Target, Pseudomonas prophage protein PssSM-02 (possibly a single domain of it): MKATDASDFIQSLNAGVFAQQLGKALSDVAAGCVEFGKQGQVTVTFKLKQIAQSHQVNVTHTLDYVEPTKRGKRREDTTLDTPLYVTQDGLKLFLDNPTGQLFRKDETPVHART

Starting design, a 71-residue minibinder: SEEERRRFLAAVARQLAEALAGRRFDDVTDDVVRFLSDPDRFPFRAKVEVDGDGATVKLTITIRPKKRKDR

Structure prediction before any mutation:
């Protein structure tokens, strides 16, 4: 298996919203650090669990940050789930060929329903 | 097997942790980039934990202000 591309992985989470939230969190925490002369922290947690012995994993992604304020600090967290496929190219949002023979319109099985 | 998949997930998690720990934050505002230009003041920590349920990758970024030496 090839290593997961970190940039692609981050952009896949919650349709790109996680990546935007991470950028905002880093900016807010750093701005608070500069303005108030206090330490801040951004924590990102990815919990990977296999889904029912499939080739999918659920990624529980938590963005937790500690933003300095005038009086002390403010902590925020957000936790969401994104299912990804385990592929030869690492963790992917979509399979290029997911058992795609079942998707072919020309080859719809007789017993299949829409 | 389940053991093979768990070991595979752990390997993916370790590779992900290493890739994320080496990531530069060029995607943030210019003010933040300038603030983070001193990596020794903003240590990156990457932690990987593997248990019976799966693998956890935790990346902690501590942001500290520059020391004020001029007053």
């Amino acid at each position: 298996m090839k290593a997961t591309d970190a940039s692609d992985f981050i952009q896949s989470l919650n349709a790109g919203v996680f990546a935007q939230q991470l950028g905002k969190a880093l900016s807010d925490v750093a701005a608070g650090c500069v303005e108030f002369g206090k330490q801040g922290q951004v924590t990102v947690t990815f919990k990977l669990k296999q889904i029912a012995q499939s080739h999918q994993v659920n990624v529980t992604h938590t963005l937790d940050y500690v933003e300095p304020t005038k009086r002390g600090k403010r902590r925020e967290d957000t936790t969401l789930d994104t299912p990804l496929y385990v592929t030869q190219d690492g963790l992917k949002l979509f399979l290029d060929n997911p058992t795609g023979q079942l998707f072919r319109k020309d080859e719809t099985p007789v017993h299949a329903r829409t | 097997s389940e053991e093979e998949r768990r070991r595979f997930l752990a390997a993916v998690a370790r590779q992900l942790a290493e890739a994320l720990a080496g990531r530069r934050f060029d995607d943030v505002t210019d003010d933040v980039v300038r603030f983070l230009s001193d990596p020794d003041r903003f240590p990156f920590r990457a932690k990987v934990e593997v248990d019976g349920d799966g693998a956890t990758v935790k990346l902690t970024i501590t942001i500290r202000p520059k020391k004020r030496k001029d007053r």

The site combined a strand edge with a neighboring helical surface. The binder's second strand paired with the target backbone from Gly40 to Phe46. Its first helix lay against target Phe9, Val57, Val86 and Leu91, and its second against the target helix bearing Ser27, Ala30 and Val34. Residues below belong to the binder unless assigned to the target. Nothing here was measured: every structure and outcome was computed.

The first candidate was Arg5Met/Leu20Asp/Leu59Phe. Relative to the starting design, its predicted affinity was sharply lowered. No reliable pose emerged, leaving only the old contacts to interpret. Arg5 had hydrogen-bonded to the backbone of target Ser54, Leu20 had rested on target Ile10 and Phe46, and Leu59 had paired with target Val44. A carboxylate in Leu20's nonpolar surroundings was a plausible cost, but the mutations were not separated.

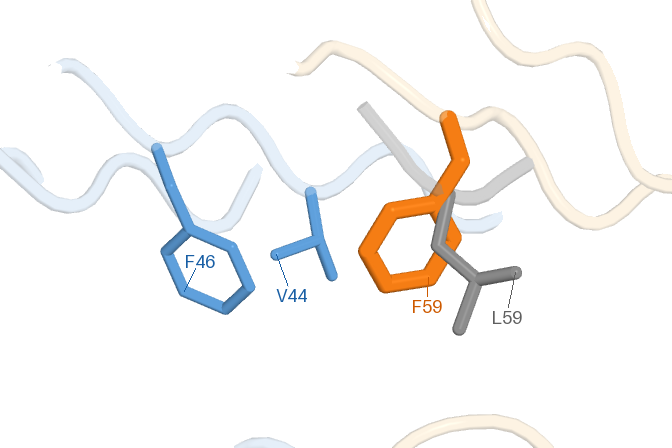
Leu59Phe beside target Val44 and Phe46, with the old side chain in gray, the new one in orange and target residues in blue. Each close-up shows one of several predicted models, with close polar atoms joined by dashes; a bond that most other predictions lack is treated as absent in the text.

Predicted binding after Leu16Met/Ala19Leu/Pro65Asn was worse than that of the working design, still the starting sequence. The complex could not be placed with confidence. Leu16 had met target Phe9, Ala19 had grazed target Ala6, and Pro65 had sat against target Gly37 and Lys38. Reshaping two nearby side chains may have spoiled the fit of the first helix.

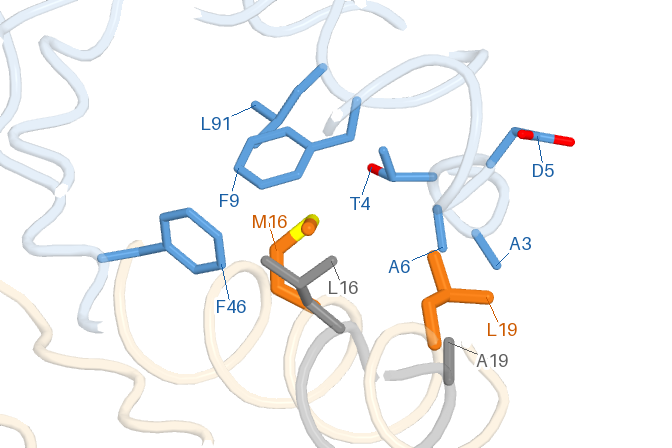
Leu16Met and Ala19Leu near target Thr4, Ala6, Phe9 and Leu91.

Thr29Leu/Val32Met/Val33Ile was predicted to be affinity-enhancing, and it became the working design. Val32 had contacted target Ser27 and Ala30, whereas Met32 reached target Ala19, Leu22 and Gly23. Positions 29 and 33 had made no lasting contact; now Leu29 brushed target Leu26, and Ile33 lay against target Leu26 and Ser27. Together, the larger nonpolar side chains probably covered the target helix more fully.

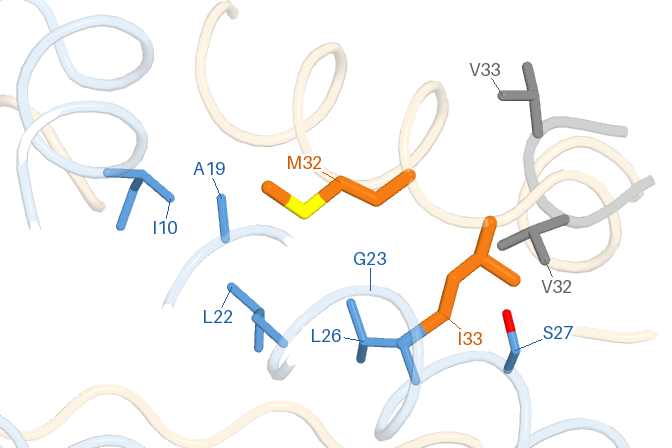
Val32Met and Val33Ile near target Ala19, Leu22, Gly23, Leu26 and Ser27, with the old binder overlaid on the new pose.

Taken alone, Phe8Leu was expected to bind about as tightly as the working design, which was kept. The ring had contacted target Gln50, Val57 and Val86, while leucine held no persistent contact. Leu9 picked up target Val57, perhaps compensating.

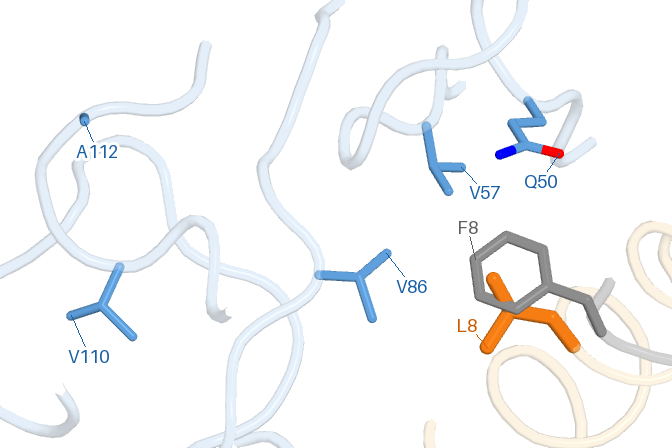
Phe8Leu near target Gln50, Val57 and Val86.

With Ser1Asn/Phe8Met/Arg64Tyr, computed affinity was neither appreciably raised nor lowered, and the mutations were set aside. Position 1 stayed clear of the target, and Met8 only skimmed target Val86. Tyr64 still leaned on target Gln39 but lacked arginine's hydrogen bond to it. Neither that bond nor the Phe8 ring appeared essential.

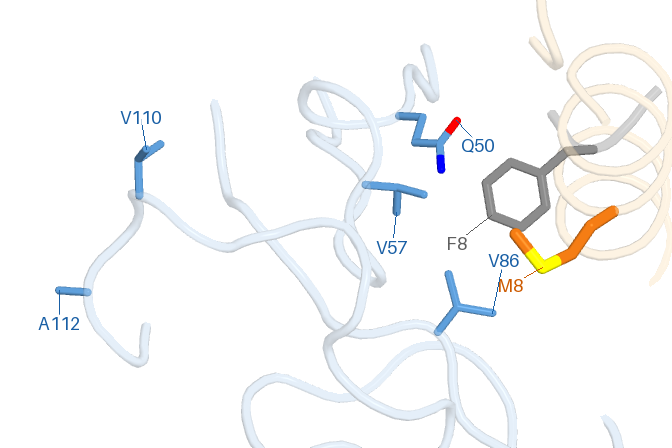
Phe8Met near target Gln50, Val57 and Val86.

Modelled binding after Met32Leu/Phe42Tyr/Arg64Ser was worse than that of the working design. Leu32 contacted target Leu26 in place of methionine's partners, target Ala19, Leu22 and Gly23. Tyr42 lost phenylalanine's hold on target Ala30 and Val34, although Phe44 moved onto them. Ser64 kept a hydrogen bond to target Gln39. Leucine's shorter reach or tyrosine's hydroxyl at a nonpolar patch could each have contributed.

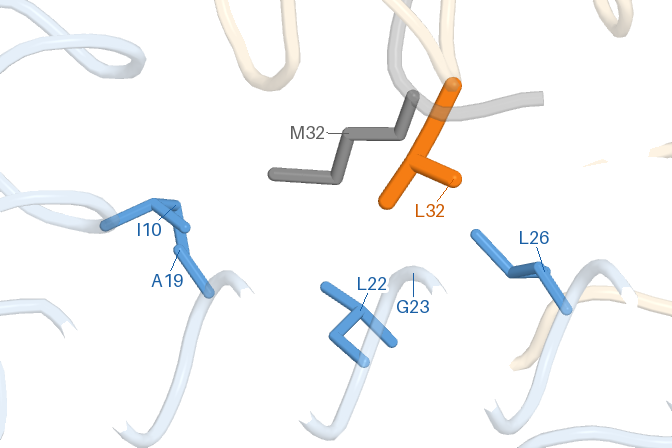
Met32Leu near target Ala19, Leu22, Gly23 and Leu26.

The prediction for Gln15Ile/Phe35Lys/Val57Ala was strongly affinity-reducing. Ile15 touched target Met1, but its side chain could not replace glutamine's hydrogen bond to the backbone of target Lys2. Lys35 gave up the contact with target Ala30. Ala57 preserved the backbone pairing with target Phe46 while losing valine's packing against it. Each mutation removed something, so the costs may have accumulated.

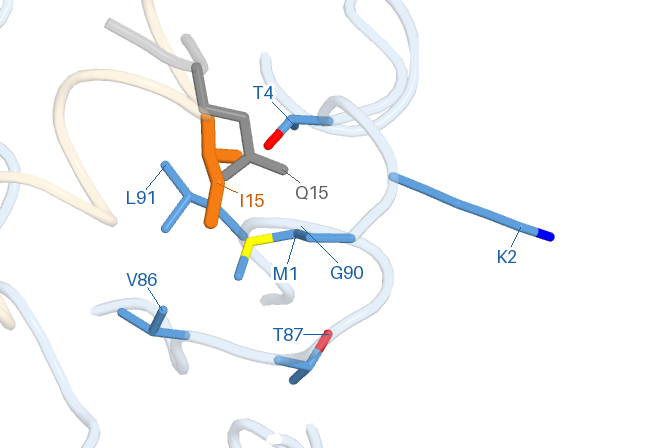
Gln15Ile near target Met1, Lys2 and Thr4.

As a set, Phe8Met/Leu9Asp/Ala13Gln was expected to bind far less tightly than the working design. Leu9 had nestled against target Leu48, Lys49 and Gln50; aspartate offered only a hydrogen bond to that glutamine. Met8 had no stable partner, and Gln13 grazed target Gln50 instead of Leu48. The binder shifted, pulling Val12 off target Leu48 and Leu91, and Leu16 off target Phe9. Since Phe8Met had been tolerated before, the charge at position 9 was the likelier cause.

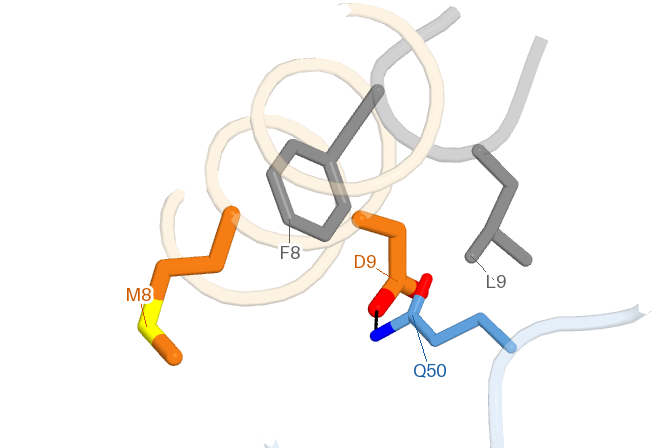
Leu9Asp and Phe8Met near target Gln50, with the old binder overlaid on the new pose.

The next candidate, Arg41Gln, lowered predicted affinity relative to the working design. This loop arginine had only brushed target Val34, and glutamine made no consistent contact. Phe8, Met32 and Phe35 also lost partners, but so light a local contact did not readily explain the result.

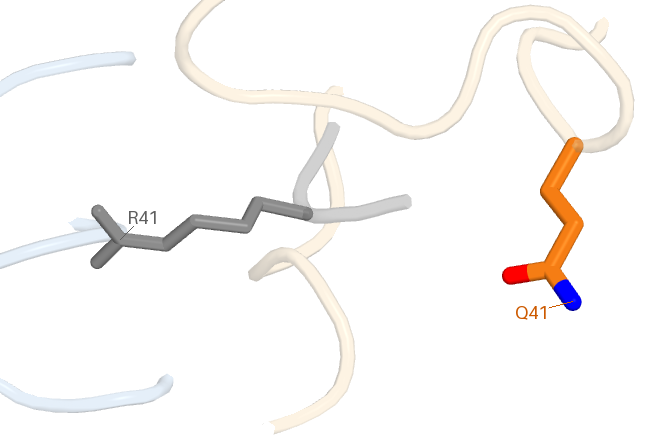
Arg41Gln, with the old binder overlaid on the new pose and no target residue near enough to be drawn.

Computed binding after Arg5Gln/Leu9Ile/Pro65Ser was far worse than that of the working design. Position 5 remained marginal. Ile9 kept target Gln50 and gained target Val57, but left target Leu48 and Lys49, and Val12 also came off target Leu48. Ser65 exchanged proline's packing against target Cys33 and Lys38 for a hydrogen bond to that cysteine's backbone. A poorer seat for the first helix was one possible explanation.

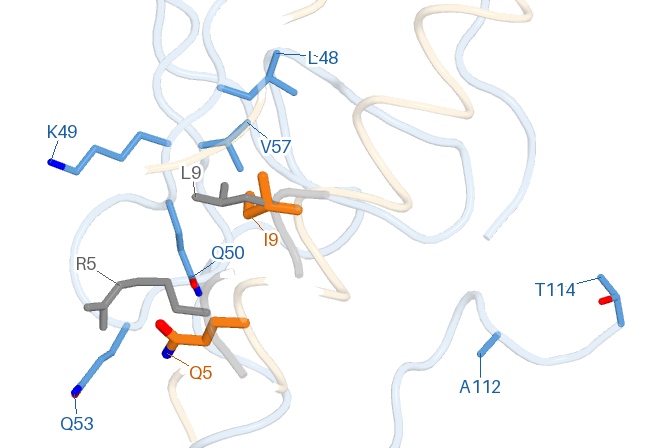
Leu9Ile and Arg5Gln near target Leu48, Lys49, Gln50, Gln53 and Val57.

Leu36Phe was modelled as affinity-reducing. Leucine had made no lasting contact here, whereas the ring reached target Ala30 and Ala31. Meanwhile Leu9, Val12 and Ala19 lost contacts with target Gln50, Val86 and Thr4, respectively. The ring may have gained its foothold on the second helix at the expense of the first.

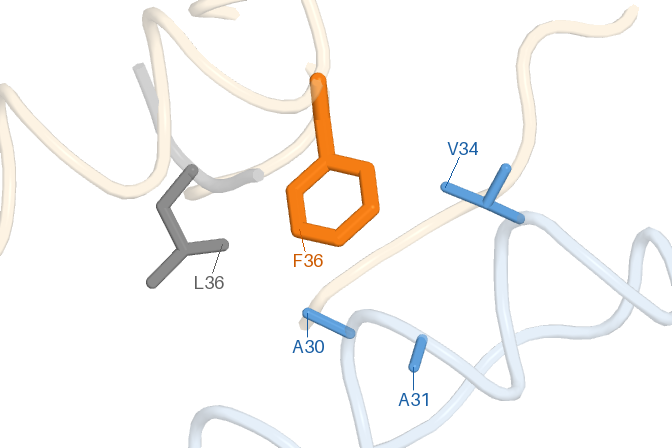
Leu36Phe near target Ala30, Ala31 and Val34, with the old binder overlaid on the new pose.

On its own, Gln15Asn was predicted to bind more tightly than the working design, and replaced it. Glutamine had touched target Ala3 and hydrogen-bonded to the backbone of target Lys2. Asparagine kept both interactions, added contact with target Met1, and hydrogen-bonded to the backbone and side chain of target Thr4. One methylene shorter, it apparently placed its amide better against the target's N-terminal loop.

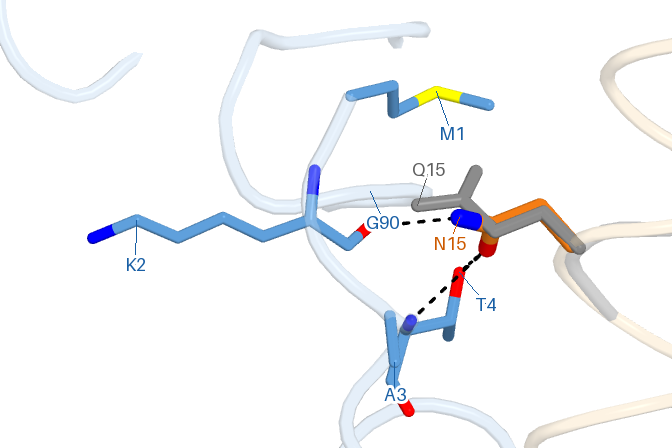
Gln15Asn near target Met1, Lys2, Ala3 and Thr4.

Val12Thr/Leu36His/Arg64Thr left predicted affinity essentially level with the working design, and was not adopted. Threonine, close to valine in shape, retained target Leu48 and Leu91 but not Val86. His36 dropped the contact that leucine now made with target Ser27, and Thr64 lost the hydrogen bond to target Gln39. These interactions seemed dispensable.

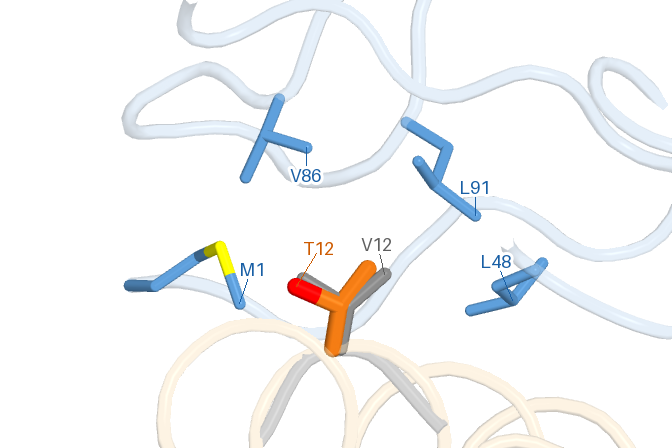
Val12Thr near target Leu48, Val86 and Leu91.

Expected binding after Leu9Trp/Phe25Tyr/Ile63Asp was much worse than that of the working design, with no dependable pose. Ile63 had filled a nonpolar patch formed by target Leu26, Val29, Ala30 and Cys33, where shielding a charge from water would probably be costly. Tryptophan could also have crowded the Leu9 site beside target Leu48, and Tyr25 added a hydroxyl where phenylalanine had met target Ala6 and Ile10.

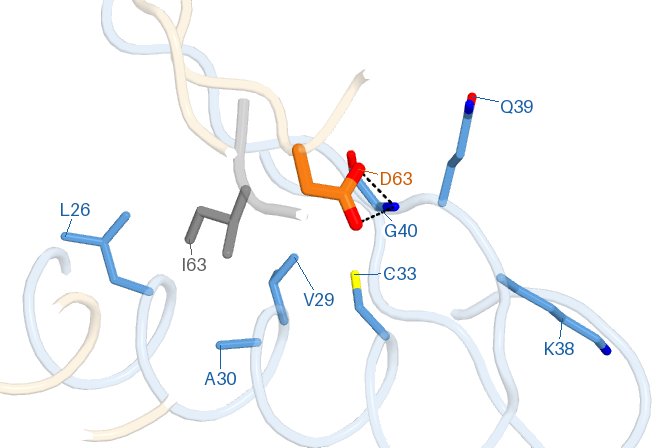
Ile63Asp near target Leu26, Val29, Ala30 and Cys33.

Pro65Lys was computed to be affinity-neutral, and proline stayed. It had rested against target Gly37 and Lys38, while lysine formed no stable contact. This end of the strand appeared to contribute little, suggesting that the earlier losses involving position 65 owed more to the accompanying mutations.

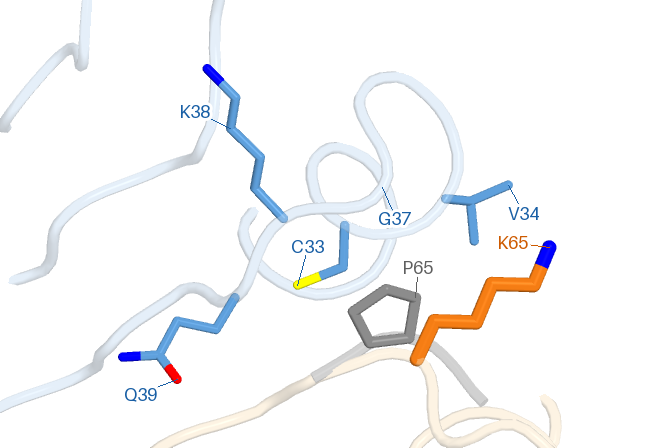
Pro65Lys near target Cys33, Gly37 and Lys38.

Taken together, Leu9Ile/Asn15Tyr/Thr56Val was expected to bind less tightly than the working design. This time Ile9 preserved leucine's contacts with target Leu48, Lys49 and Gln50, and Val56 firmed up a glancing contact with target Lys47. Tyr15 touched only target Met1, losing the hydrogen bonds to target Lys2 and Thr4. That was the most evident cost, though it was not isolated.

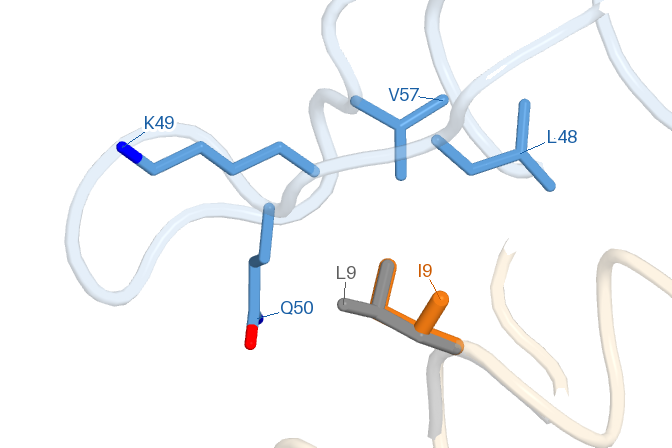
Leu9Ile near target Leu48, Lys49 and Gln50.

In Phe35Val/Leu59Phe/Ile61Lys, predicted affinity was greatly lowered against the working design. Position 35 made only light contact either way. The strand pairing survived, but Phe59 shifted its side-chain contact from target Val44 to Phe46, and Lys61 lost isoleucine's contact with target Leu26. Met32 and Phe42 also lost nonpolar partners. Bulk and charge on this face of the strand probably disrupted the packing behind it.

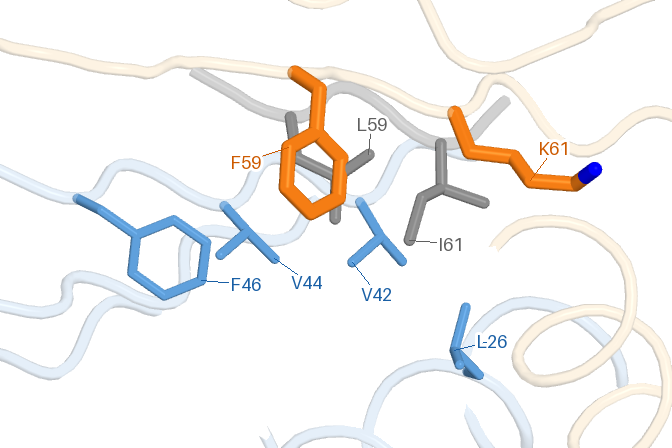
Leu59Phe and Ile61Lys near target Leu26, Val42, Val44 and Phe46.

Predicted binding after Leu36Arg/Pro43Glu/Leu59Val was better than that of the working design, and all three were carried forward. Arg36 contacted target Ser27 as leucine had, and position 43 remained away from the target. Val59 kept the backbone pairing with target Val44 but lost the side-chain contact, while Ile61 gained target Val42 and Arg41 settled against target Val34. Valine favors strands and may have let this one sit closer, but the contacts singled out no mutation.

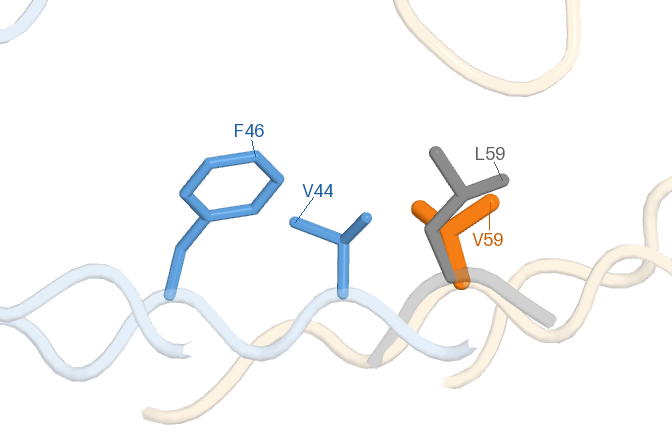
Leu59Val beside target Val44 and Phe46.

That candidate was the best overall, with a confidently modelled interface and far better predicted binding than the start. It carried Gln15Asn/Thr29Leu/Val32Met/Val33Ile/Leu36Arg/Pro43Glu/Leu59Val.

Final design: SEEERRRFLAAVARNLAEALAGRRFDDVLDDMIRFRSDPDRFEFRAKVEVDGDGATVKVTITIRPKKRKDR

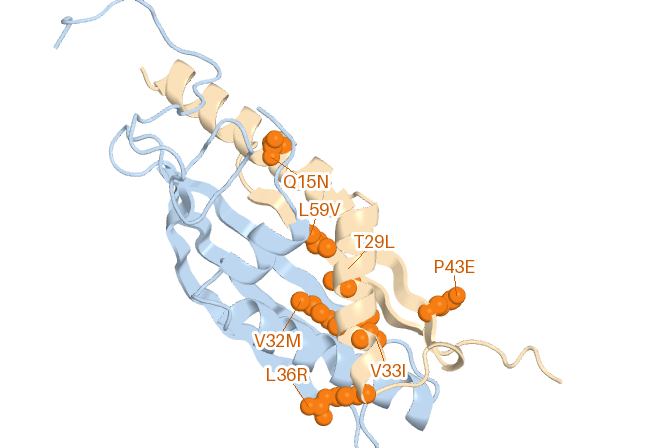
The final complex, with the target in pale blue, the binder in pale orange and side chains that differ from the start as orange spheres.

For this target, the predictions favored a strand paired along target Gly40 to Phe46, with aliphatic side chains at binder positions 57, 59, 61 and 63: valine at the first two and isoleucine at the others. On the second helix they favored Met32 reaching target Ala19, Leu22 and Gly23, accompanied by Leu29 and Ile33 near target Leu26. Nearby, the best design kept Arg41 and Phe42 by target Val34. On the first helix, they favored Leu9 by target Leu48, nonpolar residues at 16 and 20 by target Phe46, and a short amide at 15 to hydrogen-bond with the target's N-terminal loop. Positions 8, 64 and 65 tolerated substitutions, as did 12 with threonine.

Among single mutations, the predictions disfavored phenylalanine at 36 and glutamine at 41. They also disfavored candidates with a charge at 9, 20, 61 or 63, phenylalanine at 59, or isoleucine or tyrosine at 15, although those warnings rested on combined mutations.